User: The target is the bacterial hydrogenase assembly protein HypC.

Target sequence: MCQAIPGEVLAITPNSQPLVGRVDFRGMVREICLDCVPDVAIGEFVIVHAGFAISKMDKEEAKKTLELFDILDSAS

Starting nanobody, numbered sequentially along the chain: QVQLVESGGGLVQAGGSLRLSCAASRRSLSLRSNAWFRQAPGKEREFVAKIDTSLGITTYGDSVKGRFTISRDKGKNTVYLQMDSLKPEDTAVYYCAASYFGPYSNGAGEFDYWGQGTQVTVSS

Modelled complex:
């Protein structure tokens, strides 16, 4: 029941092999391989497994998931 | 829904300084961006400043660049607007705003959540 944190694509490295981008996960920015989602654009959300973006995620679903993580953080 | 509350407004003479605060109703670590807008009577809402909470990149409207500074307190759910060298034309209601998405423009439509506003009045 642990949900993957949606990642927002902030930047895509031009001409990279493999295709890589910088992806934000609730304030943590990581370099992610984008080869499995080569049509992804800056501002779109992805699901990541083992350093690879495996699929795109709908923005409204990502927002709901991110809100849930904020709610589940301890009150205070 | 997260709620935003501005504070720190007031009356100040030209050349003075004020610091506005925007507090969120709960921890909002997932918010990607925060911004300040302002609206003077009879005018359209104007972009003032924004901060990308993940990258710390700040952007300012031309009329305030060099005089205003946006910042955030990591983990405290608070965003600040330091306003220095205030002018009578800075008189407005100042609104804070937030979004779960990176704003890719300075438009008000990029932001999902808004505060009620705080009045800043700069006397000549």
């Amino acid at each position: 029941m642990c949900q993957a944190i949606p990642g927002e694509v902030l930047a895509i490295t031009p001409n990279s092999q493999p295709l890589v981008g910088r992806v934000d996960f609730r304030g943590m920015v990581r370099e992610i391989c984008l080869d499995c989602v080569p049509d992804v654009a800056i501002g779109e959300f992805v699901i990541v497994h083992a350093g690879f973006a495996i699929s795109k995620m709908d923005k409204e679903e990502a927002k709901k998931t991110l809100e849930l993580f904020d709610i589940l953080d301890s009150a205070s | 829904q997260v709620q935003l509350v501005e504070s720190g407004g007031g009356l100040v003479q030209a050349g003075g300084s004020l610091r506005l605060s925007c507090a969120a109703s709960r921890r909002s670590l997932s918010l990607r961006s925060n911004a300040w807008f302002r609206q003077a009577p009879g005018k359209e809402r104007e972009f003032v400043a924004k901060i990308d909470t993940s990258l710390g990149i700040t952007t300012y409207g031309d009329s305030v660049k060099g005089r205003f500074t946006i910042s955030r307190d990591k983990g405290k759910n608070t965003v600040y607007l330091q306003m220095d060298s205030l002018k009578p034309e800075d008189t407005a209601v100042y609104y804070c705003a937030a979004s779960y998405f990176g704003p890719y423009s300075n438009g008000a439509g990029e932001f999902d959540y808004w505060g009620q506003g705080t009045q800043v009045t700069v006397s000549s």

Reply: All the structures and outcomes discussed here are predicted by computer, and none has been measured in an experiment.

User: The first trial is D112W, in the binder's CDR3, where Asp112 only grazes the target's Lys63. What happens?

Reply: Computed binding goes down, and the starting design remains the current lead. The variant has no reliable placement on the target, so its contacts are unknown. A bulky tryptophan may fit poorly here, and it gives up a negative charge near the target's lysine.

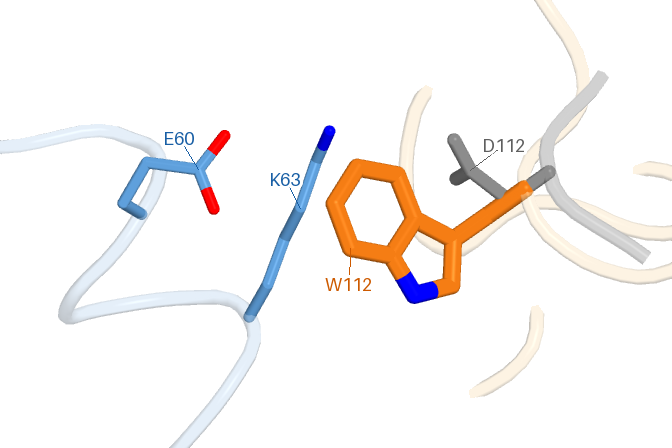
D112W beside the target's Glu60 and Lys63, with the old side chain in gray, the new one in orange and target residues in blue. Only one of the repeated predictions is pictured each time, with dashes for its possible hydrogen bonds; the description keeps to bonds found in a majority of the models.

User: What about S30R in CDR1? Ser30 hydrogen bonds to the target's Arg26, Asp70 and Leu66 backbone, and rests against Leu66. Its own backbone also bonds to Asp70.

Reply: This edit lowers computed binding and is dropped. No dependable pose emerges. One plausible cause is repulsion between the new arginine and the target's Arg26.

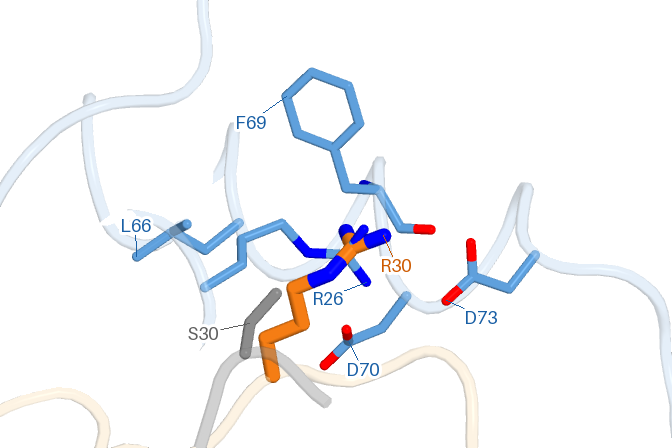
S30R overlaid on the current lead's pose, with the target's Arg26, Leu66, Phe69, Asp70 and Asp73.

User: Next come R26G and Y104R together. The binder's own Arg26, in CDR1, brushes the target's Glu67, Asp70 and Ile71. Tyr104, in CDR3, hydrogen bonds to the target's Glu8 and lies against Ile42 and Gly43.

Reply: Computed binding stays about level, so the current lead stands. Gly26 makes no lasting contact, and Arg104 sits near the target's Lys59, another positive charge. Neither old side chain looks indispensable, though one edit could be masking the other.

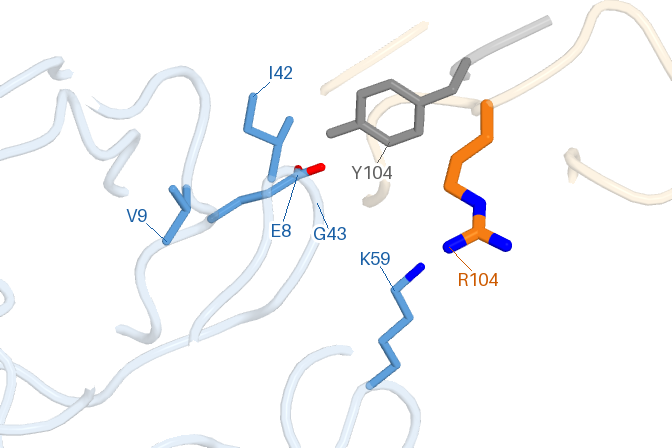
Y104R with the target's Glu8, Val9, Ile42, Gly43 and Lys59.

User: And G102D? The backbone of Gly102, in CDR3, hydrogen bonds to the target's Glu8.

Reply: Down goes computed binding, and the glycine stays. The variant's position on the target is uncertain. Aspartate probably brings an unwelcome negative charge toward Glu8, and it may also restrict a backbone shape that glycine adopts easily.

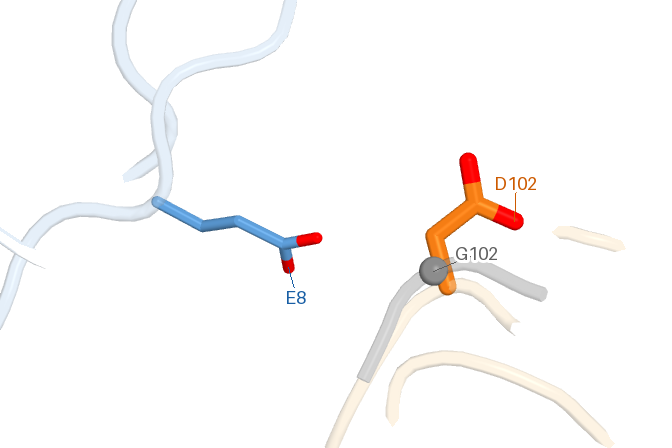
G102D with the target's Glu8.

User: The next trial pairs R26L with S54V. The binder's Arg26 has those faint contacts with Glu67, Asp70 and Ile71, while Ser54, in CDR2, hydrogen bonds to the target's Asp24.

Reply: Computed binding goes up, and this variant becomes the current lead. Leu26 packs against the target's Ile71, and Val54 rests on Asp24 in place of the hydrogen bond. The binder's Leu29 also gains contact with the target's Asp73. Leucine is a natural nonpolar partner for isoleucine, which may help, but the credit cannot be divided between the two edits.

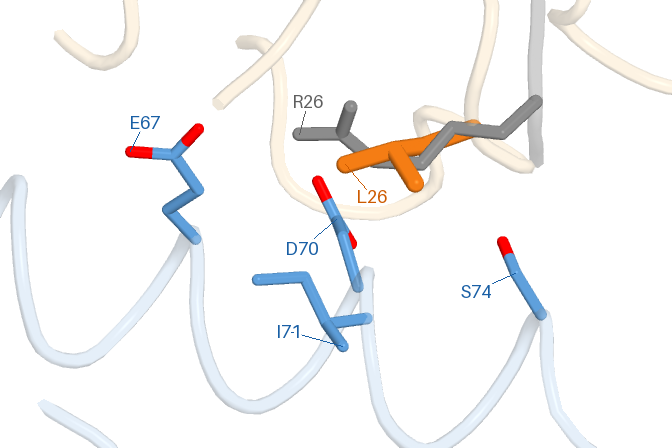
R26L with the target's Glu67, Asp70, Ile71 and Ser74.

User: What does L26V do, given that Leu26 now leans on the target's Ile71?

Reply: It leaves computed binding essentially unchanged, and leucine is kept. Val26 touches the target's Asp70, Ile71 and Ser74, and the binder's Arg32 adds packing against Glu8. Meanwhile the binder's Gln1 loses a backbone hydrogen bond to Glu67, and Leu29 parts from Asp73. These gains and losses may roughly cancel.

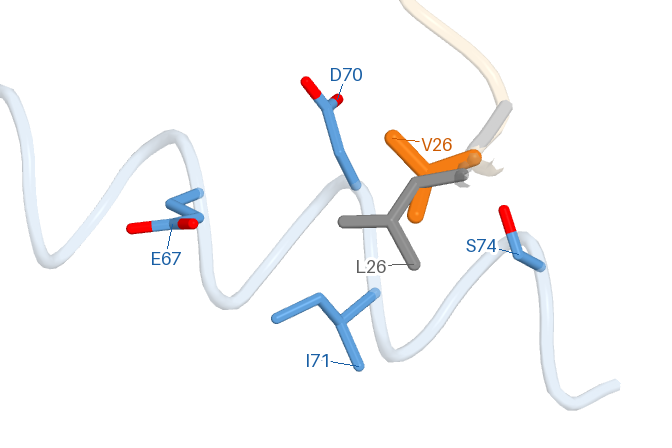
L26V with the target's Glu67, Asp70, Ile71 and Ser74.

User: How about Y100M in CDR3? Tyr100 lies across the target's Lys63, Leu66 and Glu67 and hydrogen bonds to Asp70.

Reply: Computed binding falls sharply, so the edit is discarded. The prediction cannot settle on a pose. Methionine has neither the flat ring nor the hydroxyl, and either might matter on this helical part of the target.

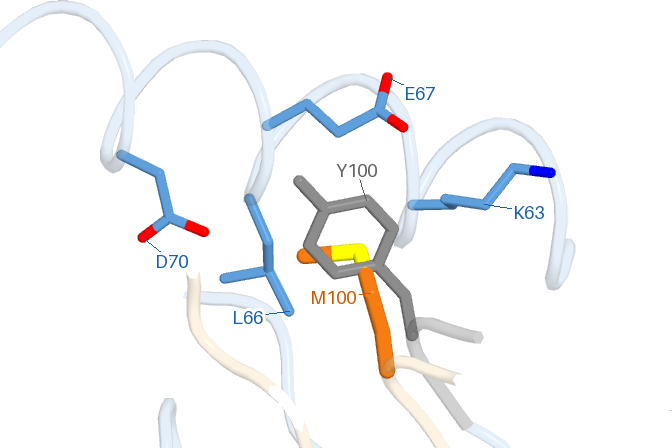
Y100M with the target's Lys63, Leu66, Glu67 and Asp70.

User: Now R32F with Y104L. Arg32, in CDR1, forms a salt bridge with the target's Glu8. Tyr104 hydrogen bonds to that same glutamate and touches Gly43.

Reply: The pair brings a large drop in computed binding, and neither edit is kept. There is no trustworthy pose to inspect. Two polar partners of Glu8 become nonpolar at once, which probably leaves its charge poorly satisfied. Tyr104 was replaced earlier without an overall loss, but by arginine and alongside another edit, so this does not single out Arg32 as the cause.

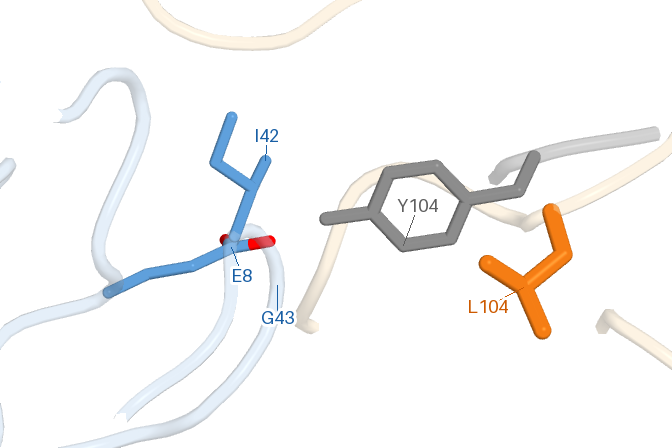
Y104L overlaid on the current lead's pose, with the target's Glu8, Ile42 and Gly43.

User: Back at position 30, what about S30Y? The serine still touches the target's Leu66 and has its hydrogen bonds to Arg26, Asp70 and the Leu66 backbone.

Reply: Computed binding rises, making this the current lead. Tyr30 packs against the target's Arg26 and keeps the backbone hydrogen bond to Asp70. Nearby, the binder's Leu26 reaches Ser74, and its Arg27 hydrogen bonds to the backbone of Ser74 and Ser76. In exchange, Leu29 loses its backbone bond to Asp70 and its contact with Asp73, and Tyr100 loses its packing on Lys63.

An uncharged aromatic ring can lie favorably against arginine, which may explain why tyrosine suits a position where a second arginine does not. The rearranged CDR1 contacts could contribute too.

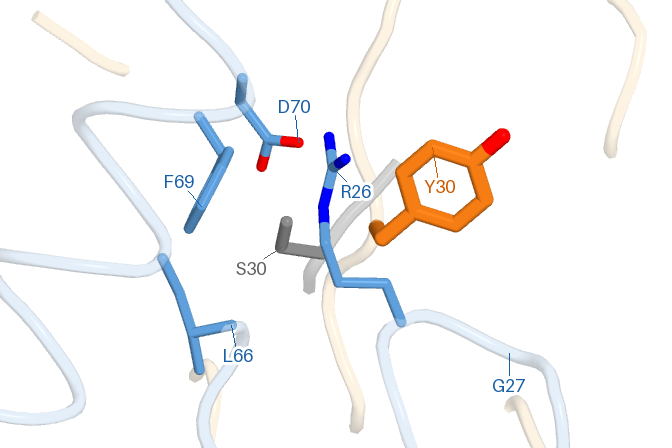
S30Y with the target's Arg26, Gly27, Leu66, Phe69 and Asp70.

User: Then R27Y and Y100E together. Arg27, in CDR1, rests on the target's Ser74 and hydrogen bonds with Ser74 and Ser76. Tyr100 covers Leu66, Glu67 and Asp70 and hydrogen bonds to Asp70.

Reply: Computed binding goes down steeply, and the current lead is retained. The variant finds no convincing placement. Glutamate at 100 would face the acidic Glu67 and Asp70, and tyrosine at 27 may not reproduce arginine's hydrogen bonds. Either edit, or both, could be responsible.

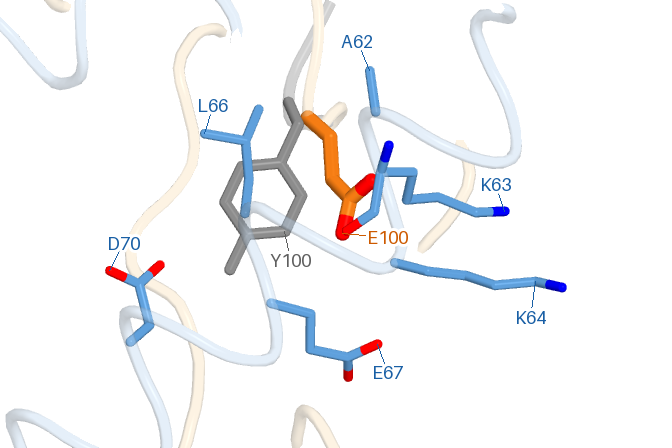
Y100E overlaid on the current lead's pose, with the target's Ala62, Lys63, Lys64, Leu66, Glu67 and Asp70.

User: And Y100F alone? Tyr100 has the same packing on Leu66, Glu67 and Asp70, and the same hydrogen bond to Asp70.

Reply: The loss in computed binding is large, so tyrosine stays. Again the pose is unresolved. Phenylalanine differs only by the missing hydroxyl, which points to the hydrogen bond with Asp70 as important. Methionine and charged glutamate would not supply that bond either.

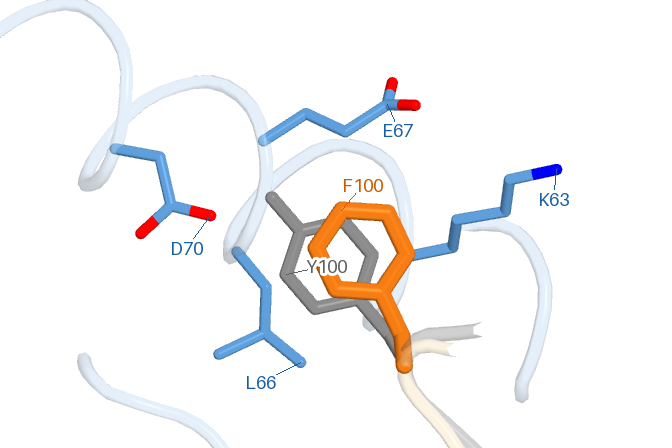
Y100F with the target's Lys63, Leu66, Glu67 and Asp70.

User: What happens with L55Y in CDR2? In the current lead, Leu55 only skims the target's Leu10.

Reply: Computed binding declines, and the edit is left behind. Tyr55 does pack against Leu10, so the contacts do not explain the result. Touching more of the target is no guarantee of a better design.

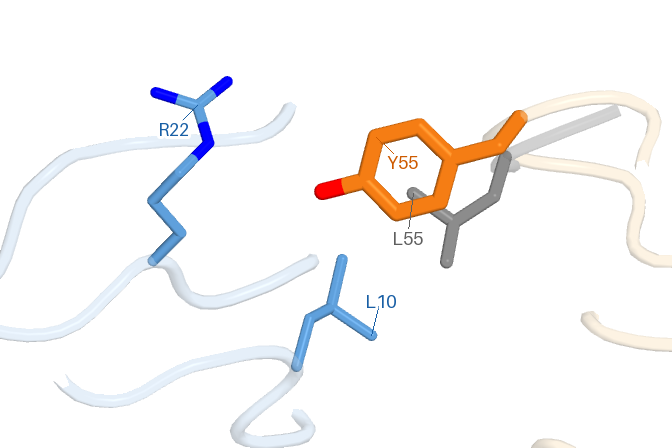
L55Y with the target's Leu10 and Arg22.

User: How does F101G fare? Phe101, in CDR3, sits against the target's Phe45, Lys59 and Lys63.

Reply: Computed binding goes up by a wide margin, and the variant takes over as the current lead. Gly101 has only glancing contact with the target's Glu8, Phe45 and Lys63. However, the binder's Tyr100 regains its packing on Lys63, and Tyr113 now packs against Glu67. The binder's Asp112 also comes near the target's Glu60, a like charge that is apparently tolerated. The phenyl ring may have been holding its neighbors away from the helix, or glycine may let the loop take a better shape.

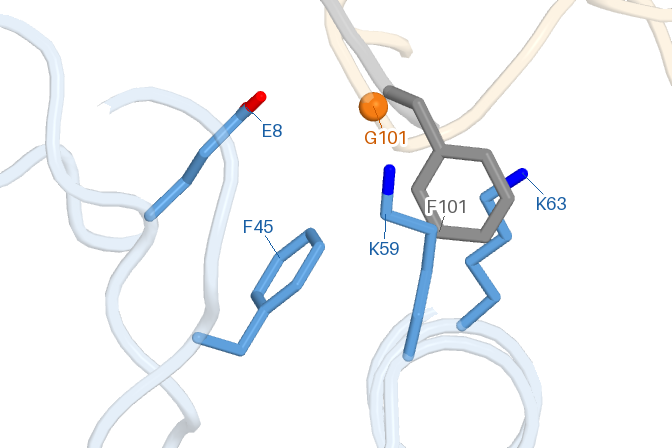
F101G with the target's Glu8, Phe45, Lys59 and Lys63.

User: What about Y113L, also in CDR3? Tyr113 both hydrogen bonds to the target's Glu67 and packs against it.

Reply: A steep fall in computed binding rules this edit out. Leu113 hardly reaches Glu67. Being shorter and without a hydroxyl, leucine appears unable to replace either interaction.

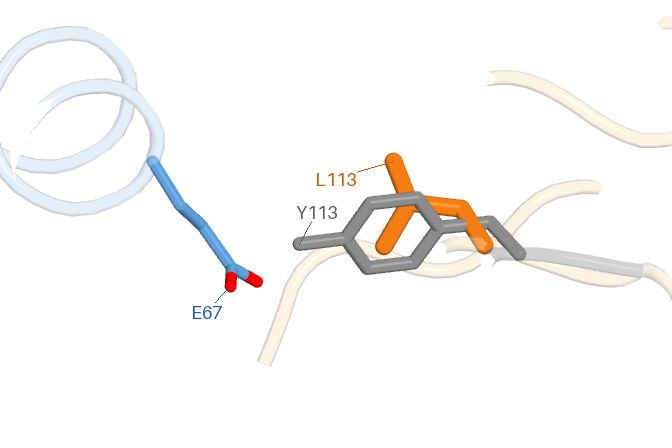
Y113L with the target's Glu67.

User: And L29H in CDR1, where Leu29 rests against the target's Asp70?

Reply: Computed binding is much lower, and the current lead holds. His29 still touches Asp70, but the binder's Leu26 loses its contact there, and Arg27 loses its hydrogen bonds with Ser74. The leucine may help shape CDR1 so that its neighbors reach the target, a role the more polar histidine seems to fill poorly.

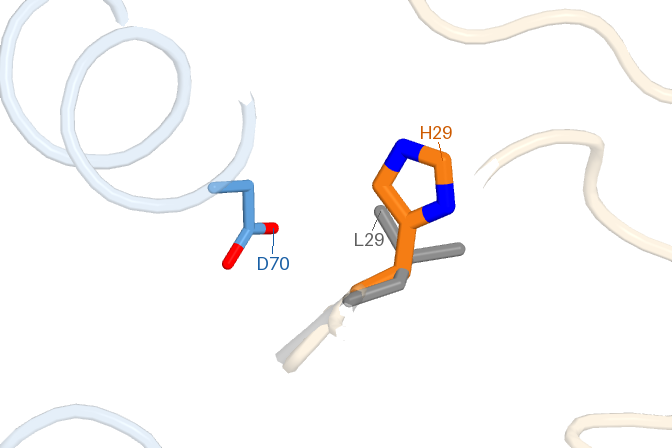
L29H with the target's Asp70.

User: What does L26M do? Leu26 now packs against the target's Asp70, Ile71 and Ser74.

Reply: Computed binding holds about steady, so leucine remains. Met26 keeps the contacts with Asp70 and Ile71 but not Ser74, and the binder's Arg27 also stops packing on Ser74. With valine giving a similar result, this position seems to accept several nonpolar shapes.

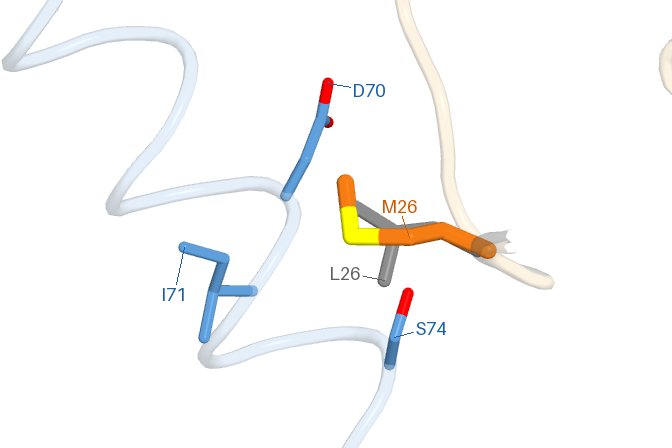
L26M with the target's Asp70, Ile71 and Ser74.

User: Which design comes out best overall?

Reply: It is the current lead, carrying R26L, S30Y, S54V and F101G. Its computed binding is far above that of the start, and its interface is predicted with confidence.

Final sequence: QVQLVESGGGLVQAGGSLRLSCAASLRSLYLRSNAWFRQAPGKEREFVAKIDTVLGITTYGDSVKGRFTISRDKGKNTVYLQMDSLKPEDTAVYYCAASYGGPYSNGAGEFDYWGQGTQVTVSS

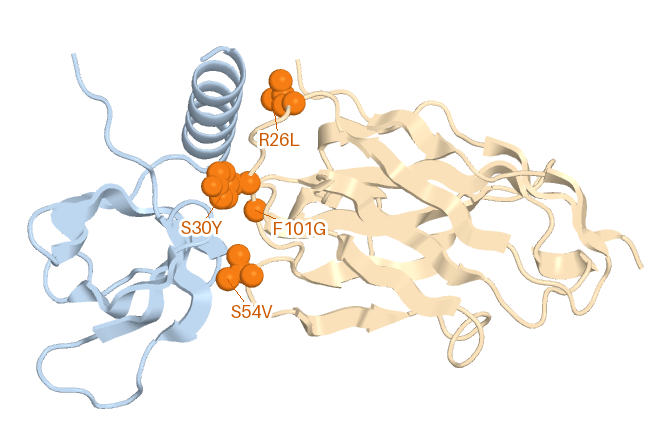
The whole final complex, with the target in pale blue, the binder in pale orange and side chains that differ from the start as orange spheres.

User: So what does this target want from a binder?

Reply: The predictions favor a binder that covers the target's helical stretch from Lys63 to Ser74 while giving Glu8 polar partners. Along the helix, they favor tyrosines at binder positions 100 and 113, which combine packing with hydrogen bonds to Asp70 and Glu67. Asp112 adds a modelled salt bridge with Lys63. The target's Glu8 is met by the binder's Arg32, Tyr104 and Gly102 backbone.

In CDR1, the predictions favor tyrosine at 30 against the target's Arg26, and leucine at 29. Leucine, valine or methionine serves at 26, beside the target's Ile71, while Arg27 reaches the backbone of Ser74 and Ser76. In CDR3, glycine at 101 is strongly preferred to phenylalanine, apparently because it lets neighboring residues settle. Val54 lies against the target's Asp24, though its own contribution is not isolated.

The predictions argue against removing the hydroxyl at 100, stripping Glu8 of both its side-chain partners, and introducing like charges with arginine at 30 or aspartate at 102. They also disfavor histidine at 29, leucine at 113, and the added bulk of tyrosine at 55 or tryptophan at 112.